# Recognition of a RusA endonuclease by a nanobody

A surface made of loops, a helix and an exposed strand poses a mixed chemical problem: a partner must cover hydrophobic side chains while accommodating the charges and backbone groups beside them. Here that surface belonged to a RusA family crossover junction endodeoxyribonuclease from Helicobacter sp., and the binder was a nanobody. All structures and binding effects described here were computed, not measured.

Target sequence: MQKATLKQDIKPTKKPIALSVHWIKKDRRKRDIDNILKPILDALNGIAYYDDSQVTELFVKRQQGAQECLEITIKQL

Starting nanobody, numbered sequentially along its chain: QVKLEESGGGSVQAGGSLRLSCAASGHTSSYNFMGWFRQVPGKEREGVARILRSDGDTWYADSVRDRFTISQDNAKNTVYLQMNSLKLEDTAIYYCTLIRVSGNTYSEDDNVWGQGTQVTVSS

Predicted structure:
Amino acid sequence: MQKATLKQDIKPTKKPIALSVHWIKKDRRKRDIDNILKPILDALNGIAYYDDSQVTELFVKRQQGAQECLEITIKQL
Amino acid sequence: QVKLEESGGGSVQAGGSLRLSCAASGHTSSYNFMGWFRQVPGKEREGVARILRSDGDTWYADSVRDRFTISQDNAKNTVYLQMNSLKLEDTAIYYCTLIRVSGNTYSEDDNVWGQGTQVTVSS
């Protein structure tokens, strides 16, 4: 049973950040990975970091699936 | 069910001010941030301001820094966006959001979005 009771309040940081992006596509149209990155980096401003230049490591995995899903794991370095 | 209700949009002349409000209803305790995005039709949505609900830490896009102020009233589950010195390029649909990061994991599917409120700045 996954628990959100752990104290896991993320705060924005000024330190370098690594992101792991797991993208599950629903359709078979080709979409370049770089087309999704700018919206992702922009969405995390003020959440994981204050400026996306703080992202110094980025891992992206794309795969085909039944539902469109975009999950991002944030690691302070 | 968590819902967001925005208000305070409208038309204003350049140089003027507006104050947006966004009230959250339902069980919101698992959401860490509230914030605002905006979108001009035909363009990508962009972040405007965010506030960490627990301690009030704020972030602003460079394009609005020093003109816009985000604030919150946690007793009312409400966030405000005070928009001063409005410019023509601030014309957009403004969306309120509730954002959850569970552990160190973020998924867009967990966000709650308002319906949006139009802000129109004219000369």

In the starting model, the binder's CDR1 and CDR2 loops met the target around Asp9 to Pro12 and Ala43 to Tyr50, while CDR3 followed the target strand from Leu70 to Ile74. Each trial modified the best design so far, called the reference.

## Arg50Asn

Relative to the reference, Arg50Asn in CDR2 was predicted to disfavor complex formation. Arginine had hydrogen-bonded to the backbone of target Ala43 and Asn45 and lain against Ile47, whereas asparagine kept only the Asn45 bond. Its shorter reach probably mattered, although contacts also shifted elsewhere.

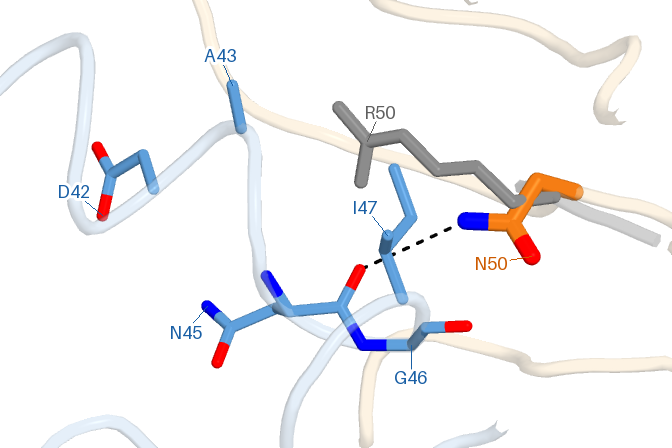
Arg50Asn near target Asp42, Ala43, Asn45 and Ile47, with the old side chain gray, the new one orange and target residues blue. These views use one predicted model apiece and draw its polar contacts as dashes; the discussion ignores those that don't recur across predictions.

## Ser102Glu

With Ser102Glu, the nanobody was expected to bind about as strongly as before. Neither residue at this CDR3 position engaged the target steadily, and serine stayed.

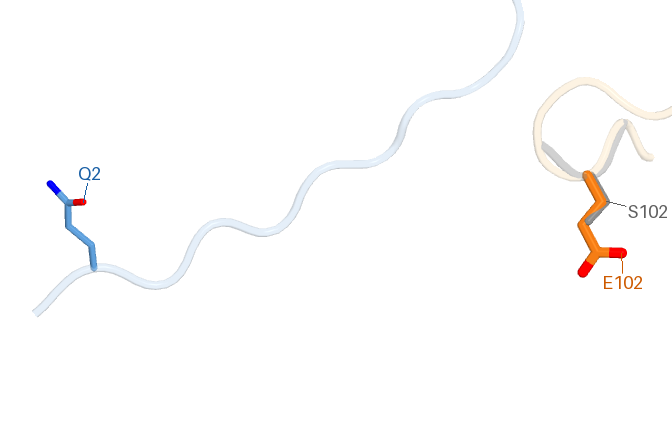
Ser102Glu with target Gln2.

## Trp59Ile

Predicted binding by the Trp59Ile variant trailed far behind the reference. The CDR2 tryptophan had covered target Asn45, Gly46 and Tyr50 and hydrogen-bonded to the Tyr50 backbone. The variant could not be placed reliably, plausibly because isoleucine lacks both the broad ring and its hydrogen-bond donor.

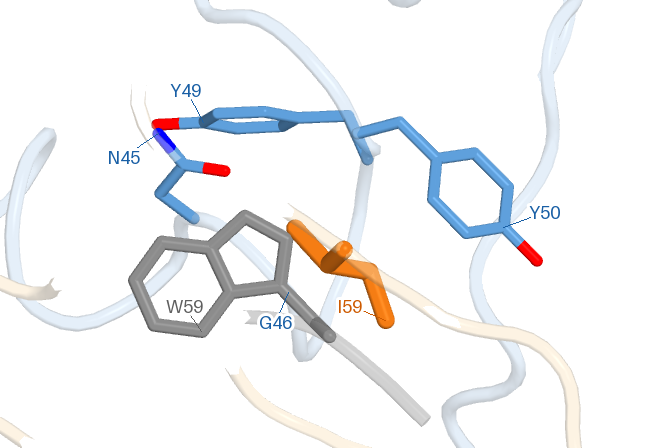
Trp59Ile with target Asn45, Gly46 and Tyr50.

## Leu52Glu

The binder with Leu52Glu was a much weaker predicted hit than the reference. Leucine, in CDR2, had rested against target Lys11. Glutamate might have paired with that lysine, but no dependable complex emerged. Repulsion from nearby target Asp9 was one possible cause.

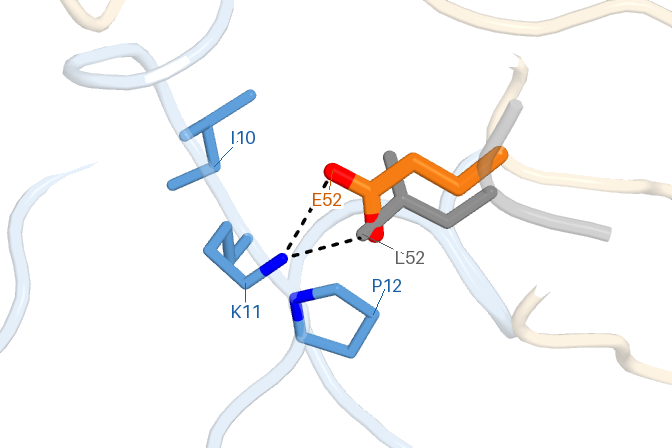
Leu52Glu with target Ile10, Lys11 and Pro12.

## Gly103Tyr

Checked in silico, Gly103Tyr looked like a downgrade. The CDR3 glycine had only grazed target Ile10, and the variant's placement was uncertain. The loop may have had too little room for an aromatic ring.

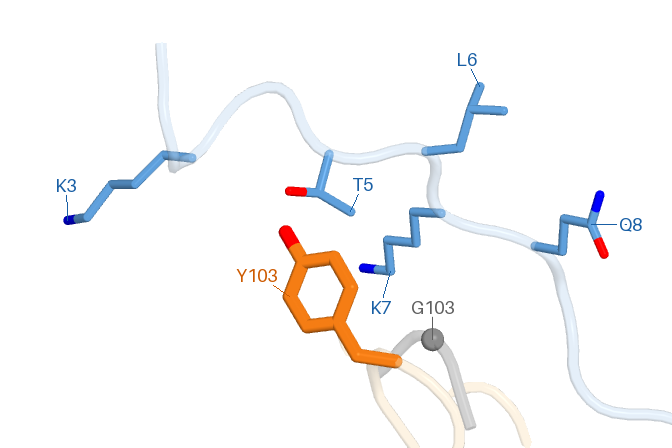
Gly103Tyr with target Lys3 and Thr5 to Gln8.

## Ser54Arg, Asp57Glu and Thr105Lys

Once Ser54Arg, Asp57Glu and Thr105Lys were introduced, the nanobody became a tighter predicted binder and the new reference. In CDR2, Ser54 had scarcely reached target Asp9, whereas arginine lay against it in a salt bridge. Binder Glu57 kept the hydrogen bond to target Tyr50 and added a salt bridge to Lys11. In CDR3, position 105 traded contact with target Glu71 for a hydrogen bond to Thr73. Better charge pairing was a plausible cause, but no single change could be credited.

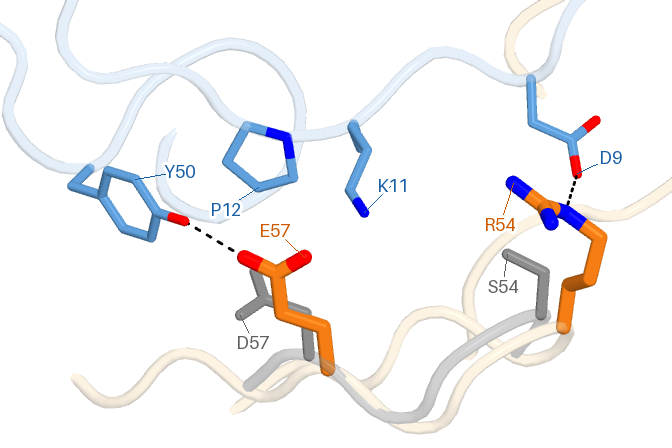
Asp57Glu and Ser54Arg with target Asp9, Lys11 and Tyr50.

## Phe33Asp

Relative to the new reference, Phe33Asp seemed to disfavor the modelled complex strongly. The CDR1 ring had sat against target Ile10 and Ile47, and no convincing arrangement was found with aspartate. A small, charged group was presumably a poor partner for these hydrocarbon side chains.

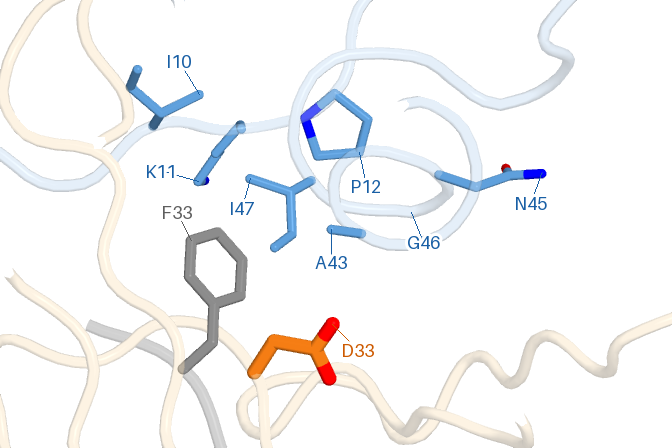
Phe33Asp with target Ile10, Pro12 and Ile47.

## Leu52Tyr, Val101Met and Lys105Leu

With Leu52Tyr, Val101Met and Lys105Leu, the nanobody was expected to bind far less strongly. The original residues had contacted target Lys11, Ile10 and Thr73, respectively. Added bulk or the lost Thr73 hydrogen bond might have been responsible, but the changes came together and gave no trustworthy structure.

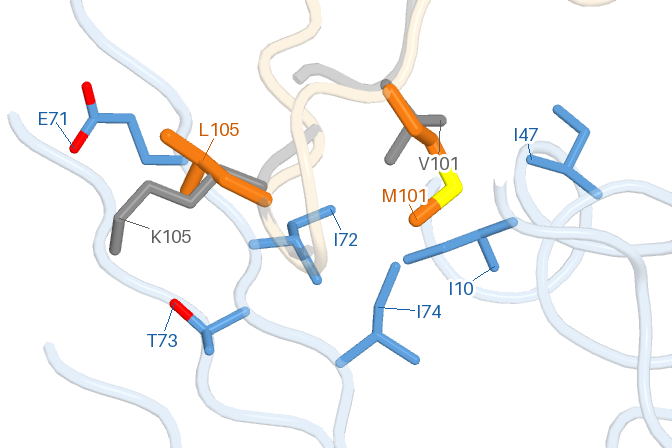
Val101Met and Lys105Leu with target Ile10, Ile47 and Glu71 to Ile74.

## Leu52Pro, Trp59Gln and Asp109Glu

Computed binding by the variant with Leu52Pro, Trp59Gln and Asp109Glu fell far short of the reference, and its geometry was unresolved. Binder Asp109 had only brushed target Glu68 to Leu70. Likelier suspects were the loss of the tryptophan ring from target Tyr50 and a backbone-restricting proline opposite target Lys11.

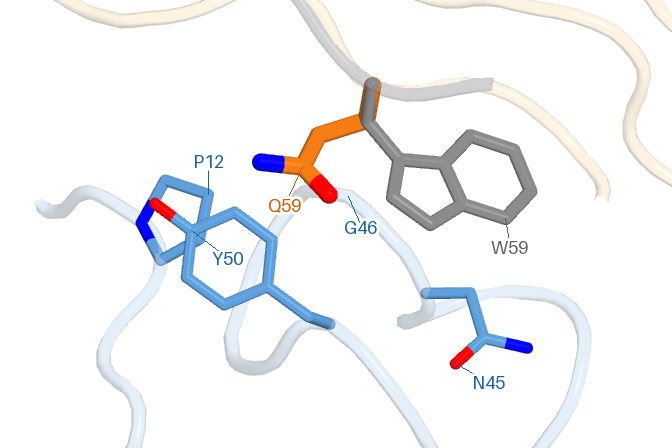
Trp59Gln, laid onto the earlier design's pose, with target Asn45, Gly46 and Tyr50.

## Glu57Gly

The binder with Glu57Gly was predicted to be a hit comparable to the reference. It gave up the salt bridge to target Lys11 and the hydrogen bond to Tyr50, while binder Arg50 gained a bond to the target's Ala43 backbone. The glutamate's contacts apparently brought little net benefit, though the reference kept it.

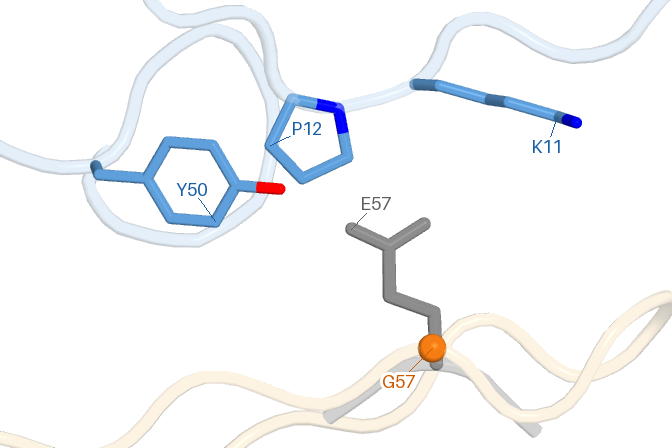
Glu57Gly with target Lys11, Pro12 and Tyr50.

## Leu52Arg

In silico, Leu52Arg looked like an upgrade, and it was carried forward. Arginine preserved the packing against target Lys11 and added hydrogen bonds to the Asp9 and Ile10 backbone. Elsewhere, binder Arg50, Glu57 and Tyr106 gained contacts. A long side chain donating to backbone carbonyls apparently outweighed the cost of approaching another positive charge.

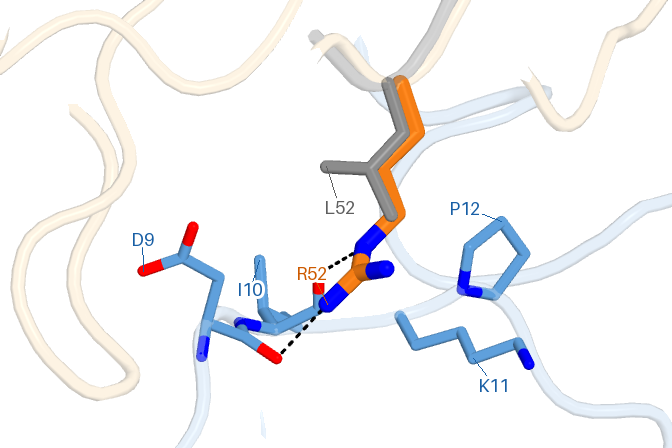
Leu52Arg with target Asp9 to Pro12.

## Ser107Arg

Once Ser107Arg was introduced, modelled binding tightened, and this variant became the reference. The CDR3 serine had hydrogen-bonded to the backbone of target Leu70. Arginine instead lay along target Glu71 in a salt bridge, while binder Glu108 packed against target Leu70 and paired with its backbone. The loop thus seemed to gain a charge pair without releasing the strand.

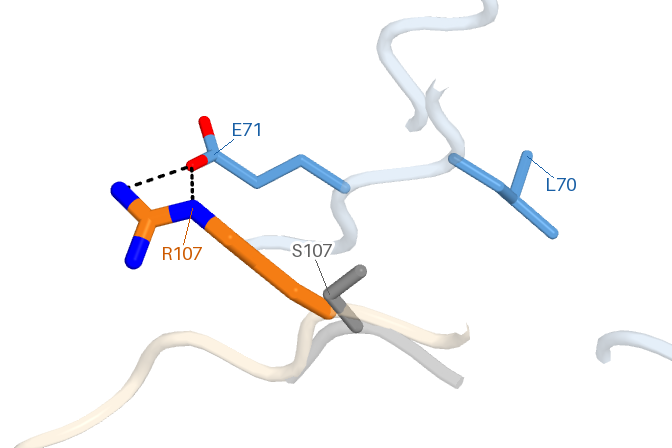
Ser107Arg with target Leu70 and Glu71.

## Tyr31Arg, Gly103Ala and Asn104Asp

Relative to the reference, Tyr31Arg, Gly103Ala and Asn104Asp together were predicted to disfavor binding. Binder position 31 still made no steady contact, and position 103 still skimmed target Ile10. Binder Asp104 kept its backbone pairing with target Ile74 but lost the side-chain bond to that backbone. Aspartate lacks asparagine's amide donor, which offered a reasonable explanation, though it was not tested alone.

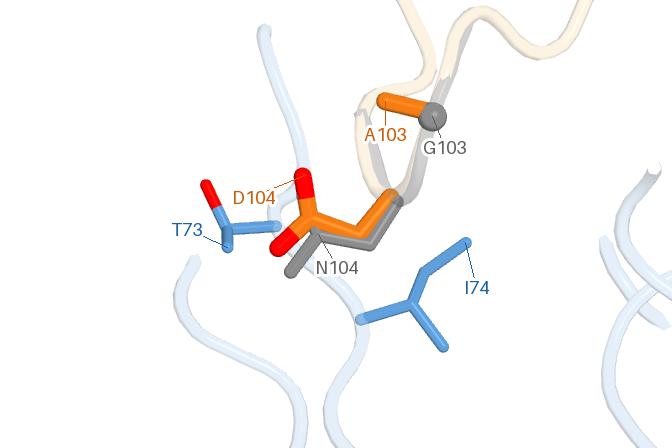
Asn104Asp and Gly103Ala with target Thr73 and Ile74.

## Phe33His

With Phe33His, the nanobody was expected to bind much less strongly. Histidine kept contact with target Ile47 but lost Ile10, and binder Arg52 and Asp55 lost polar bonds to the same target loop. The smaller, more polar ring seemed unable to bridge the isoleucines.

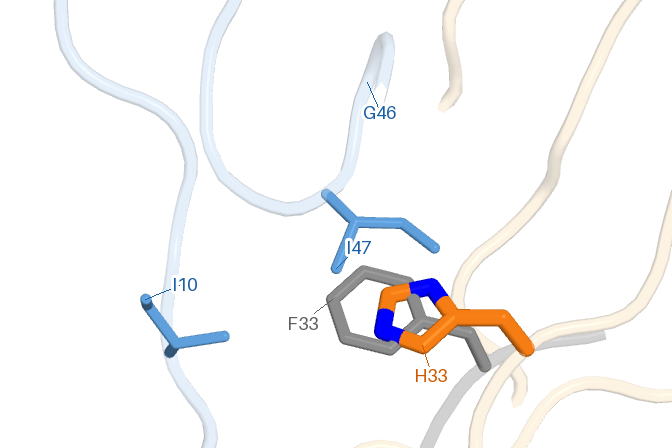
Phe33His with target Ile10, Gly46 and Ile47.

## Phe33Trp

Predicted binding by the Phe33Trp variant lagged far behind the reference. The larger ring met target Gly46 and Ile47 instead of Ile10 and Ile47, and CDR2 lost polar bonds to target Asp9, Lys11 and Tyr50. Together with aspartate and histidine, this suggested a need for both the size and the nonpolar character of phenylalanine.

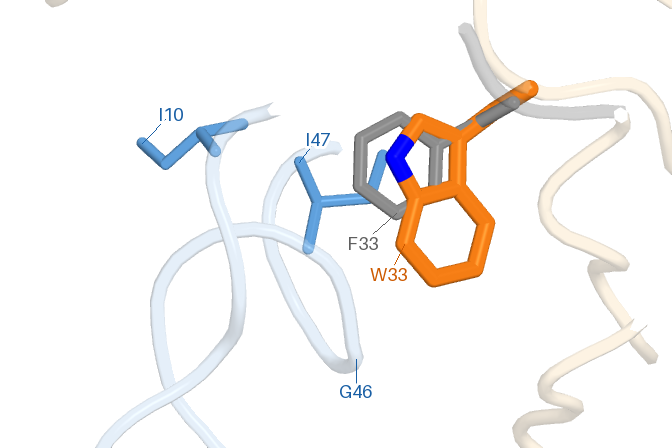
Phe33Trp with target Ile10, Gly46 and Ile47.

## Arg52Asp, Arg54Ser and Asp109Gly

The binder with Arg52Asp, Arg54Ser and Asp109Gly was a weaker computed hit. Its Asp52 formed a salt bridge with target Lys11 but surrendered the bonds to the Asp9 and Ile10 backbone. Its Ser54 lost the salt bridge to target Asp9 and a bond to the Leu6 backbone, while position 109 lost only a marginal contact. The new charge pair probably could not replace what the arginines had supplied.

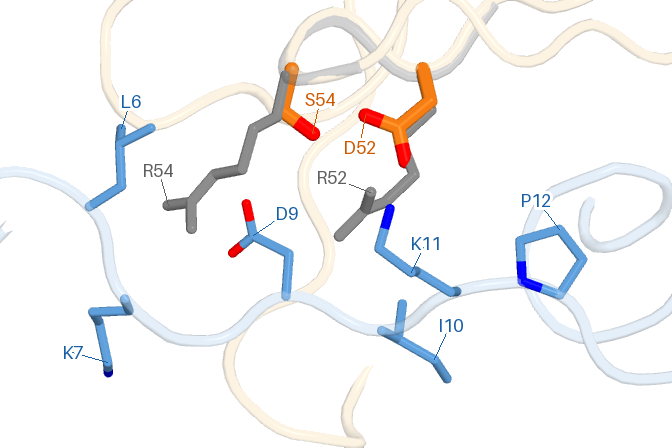
Arg52Asp and Arg54Ser with target Leu6 and Asp9 to Pro12.

## Val101Phe

Examined in silico, Val101Phe looked like a severe downgrade. The CDR3 valine had touched target Ile10, and phenylalanine also reached Leu44, Ile47 and Ile74. However, binder Arg52, Asp55 and Trp59 lost interactions with target Ile10, Lys11 and Tyr50, respectively. The added bulk may have levered CDR2 out of position.

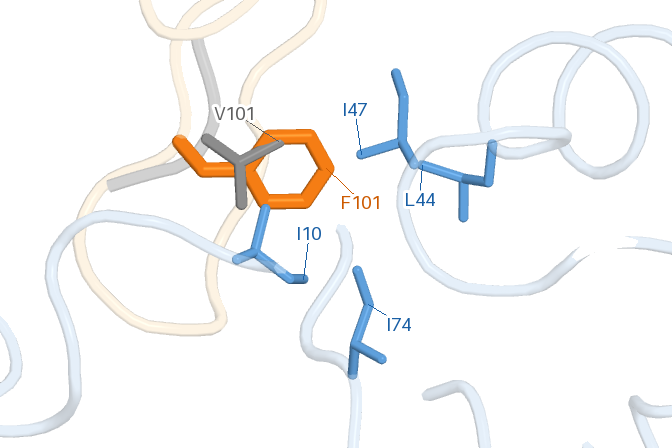
Val101Phe with target Ile10, Leu44, Ile47 and Ile74.

## Arg52Ile, Arg107Ser and Glu108Leu

Once Arg52Ile, Arg107Ser and Glu108Leu were introduced, predicted binding became far weaker. Isoleucine touched target Lys11 but could not hydrogen-bond to the adjacent backbone. Serine exchanged the salt bridge with target Glu71 for a bond to the Leu70 backbone, and leucine met target Ile40 and Leu70 without backbone pairing. Undoing two favorable changes probably contributed, although the individual costs were not separated.

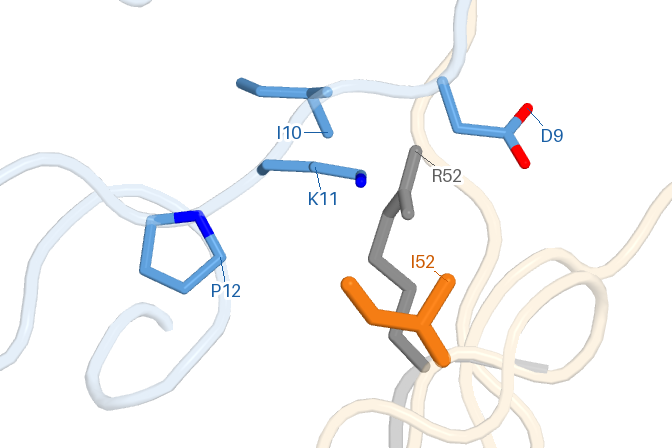
Arg52Ile with target Asp9 to Pro12.

## Tyr106Trp

Relative to the reference, Tyr106Trp seemed to leave modelled complex formation essentially unaffected. Both CDR3 residues lay against target Ala43, Leu44 and Ile72 and paired with the Ile72 backbone. The site apparently accepted either ring, and tyrosine was retained.

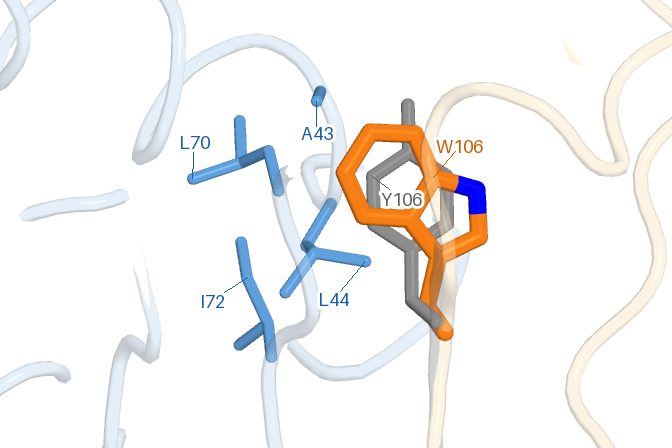
Tyr106Trp with target Ala43, Leu44, Leu70 and Ile72.

## The resulting design

The best design carried Leu52Arg, Ser54Arg, Asp57Glu, Thr105Lys and Ser107Arg. It was predicted to bind far better than the starting nanobody, with a confidently modelled interface.

Final sequence: QVKLEESGGGSVQAGGSLRLSCAASGHTSSYNFMGWFRQVPGKEREGVARIRRRDGETWYADSVRDRFTISQDNAKNTVYLQMNSLKLEDTAIYYCTLIRVSGNKYREDDNVWGQGTQVTVSS

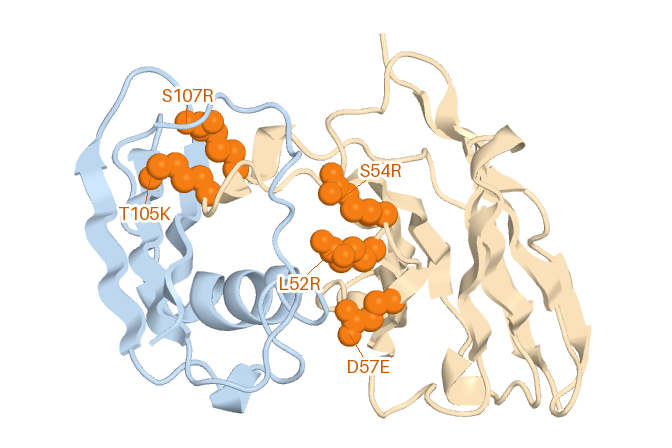
The final complex, with the target pale blue, the binder pale orange and side chains that differ from the start as orange spheres.

## What the target asked of a binder

The predictions favored a closely fitted nonpolar center, with binder Phe33 spanning target Ile10 and Ile47 and a compact valine at binder position 101. They also favored binder Trp59 against target Asn45, Gly46 and Tyr50, and accepted tyrosine or tryptophan at binder position 106.

Around this center they favored long hydrogen-bond donors: arginines at binder positions 50 and 52 for the target backbone, at 107 for target Glu71, and probably at 54 for target Asp9. Binder Asn104, Tyr106 and Glu108 paired with the target strand through their backbones, while positions 57 and 102 tolerated the changes tried.

The predictions argued against replacing the rings at binder positions 33 and 59, shortening 50, placing an acid at 52, or putting a large ring at 101 or 103. Extra contacts brought no predicted gain when they came at the expense of the CDR2 hold on the target loops.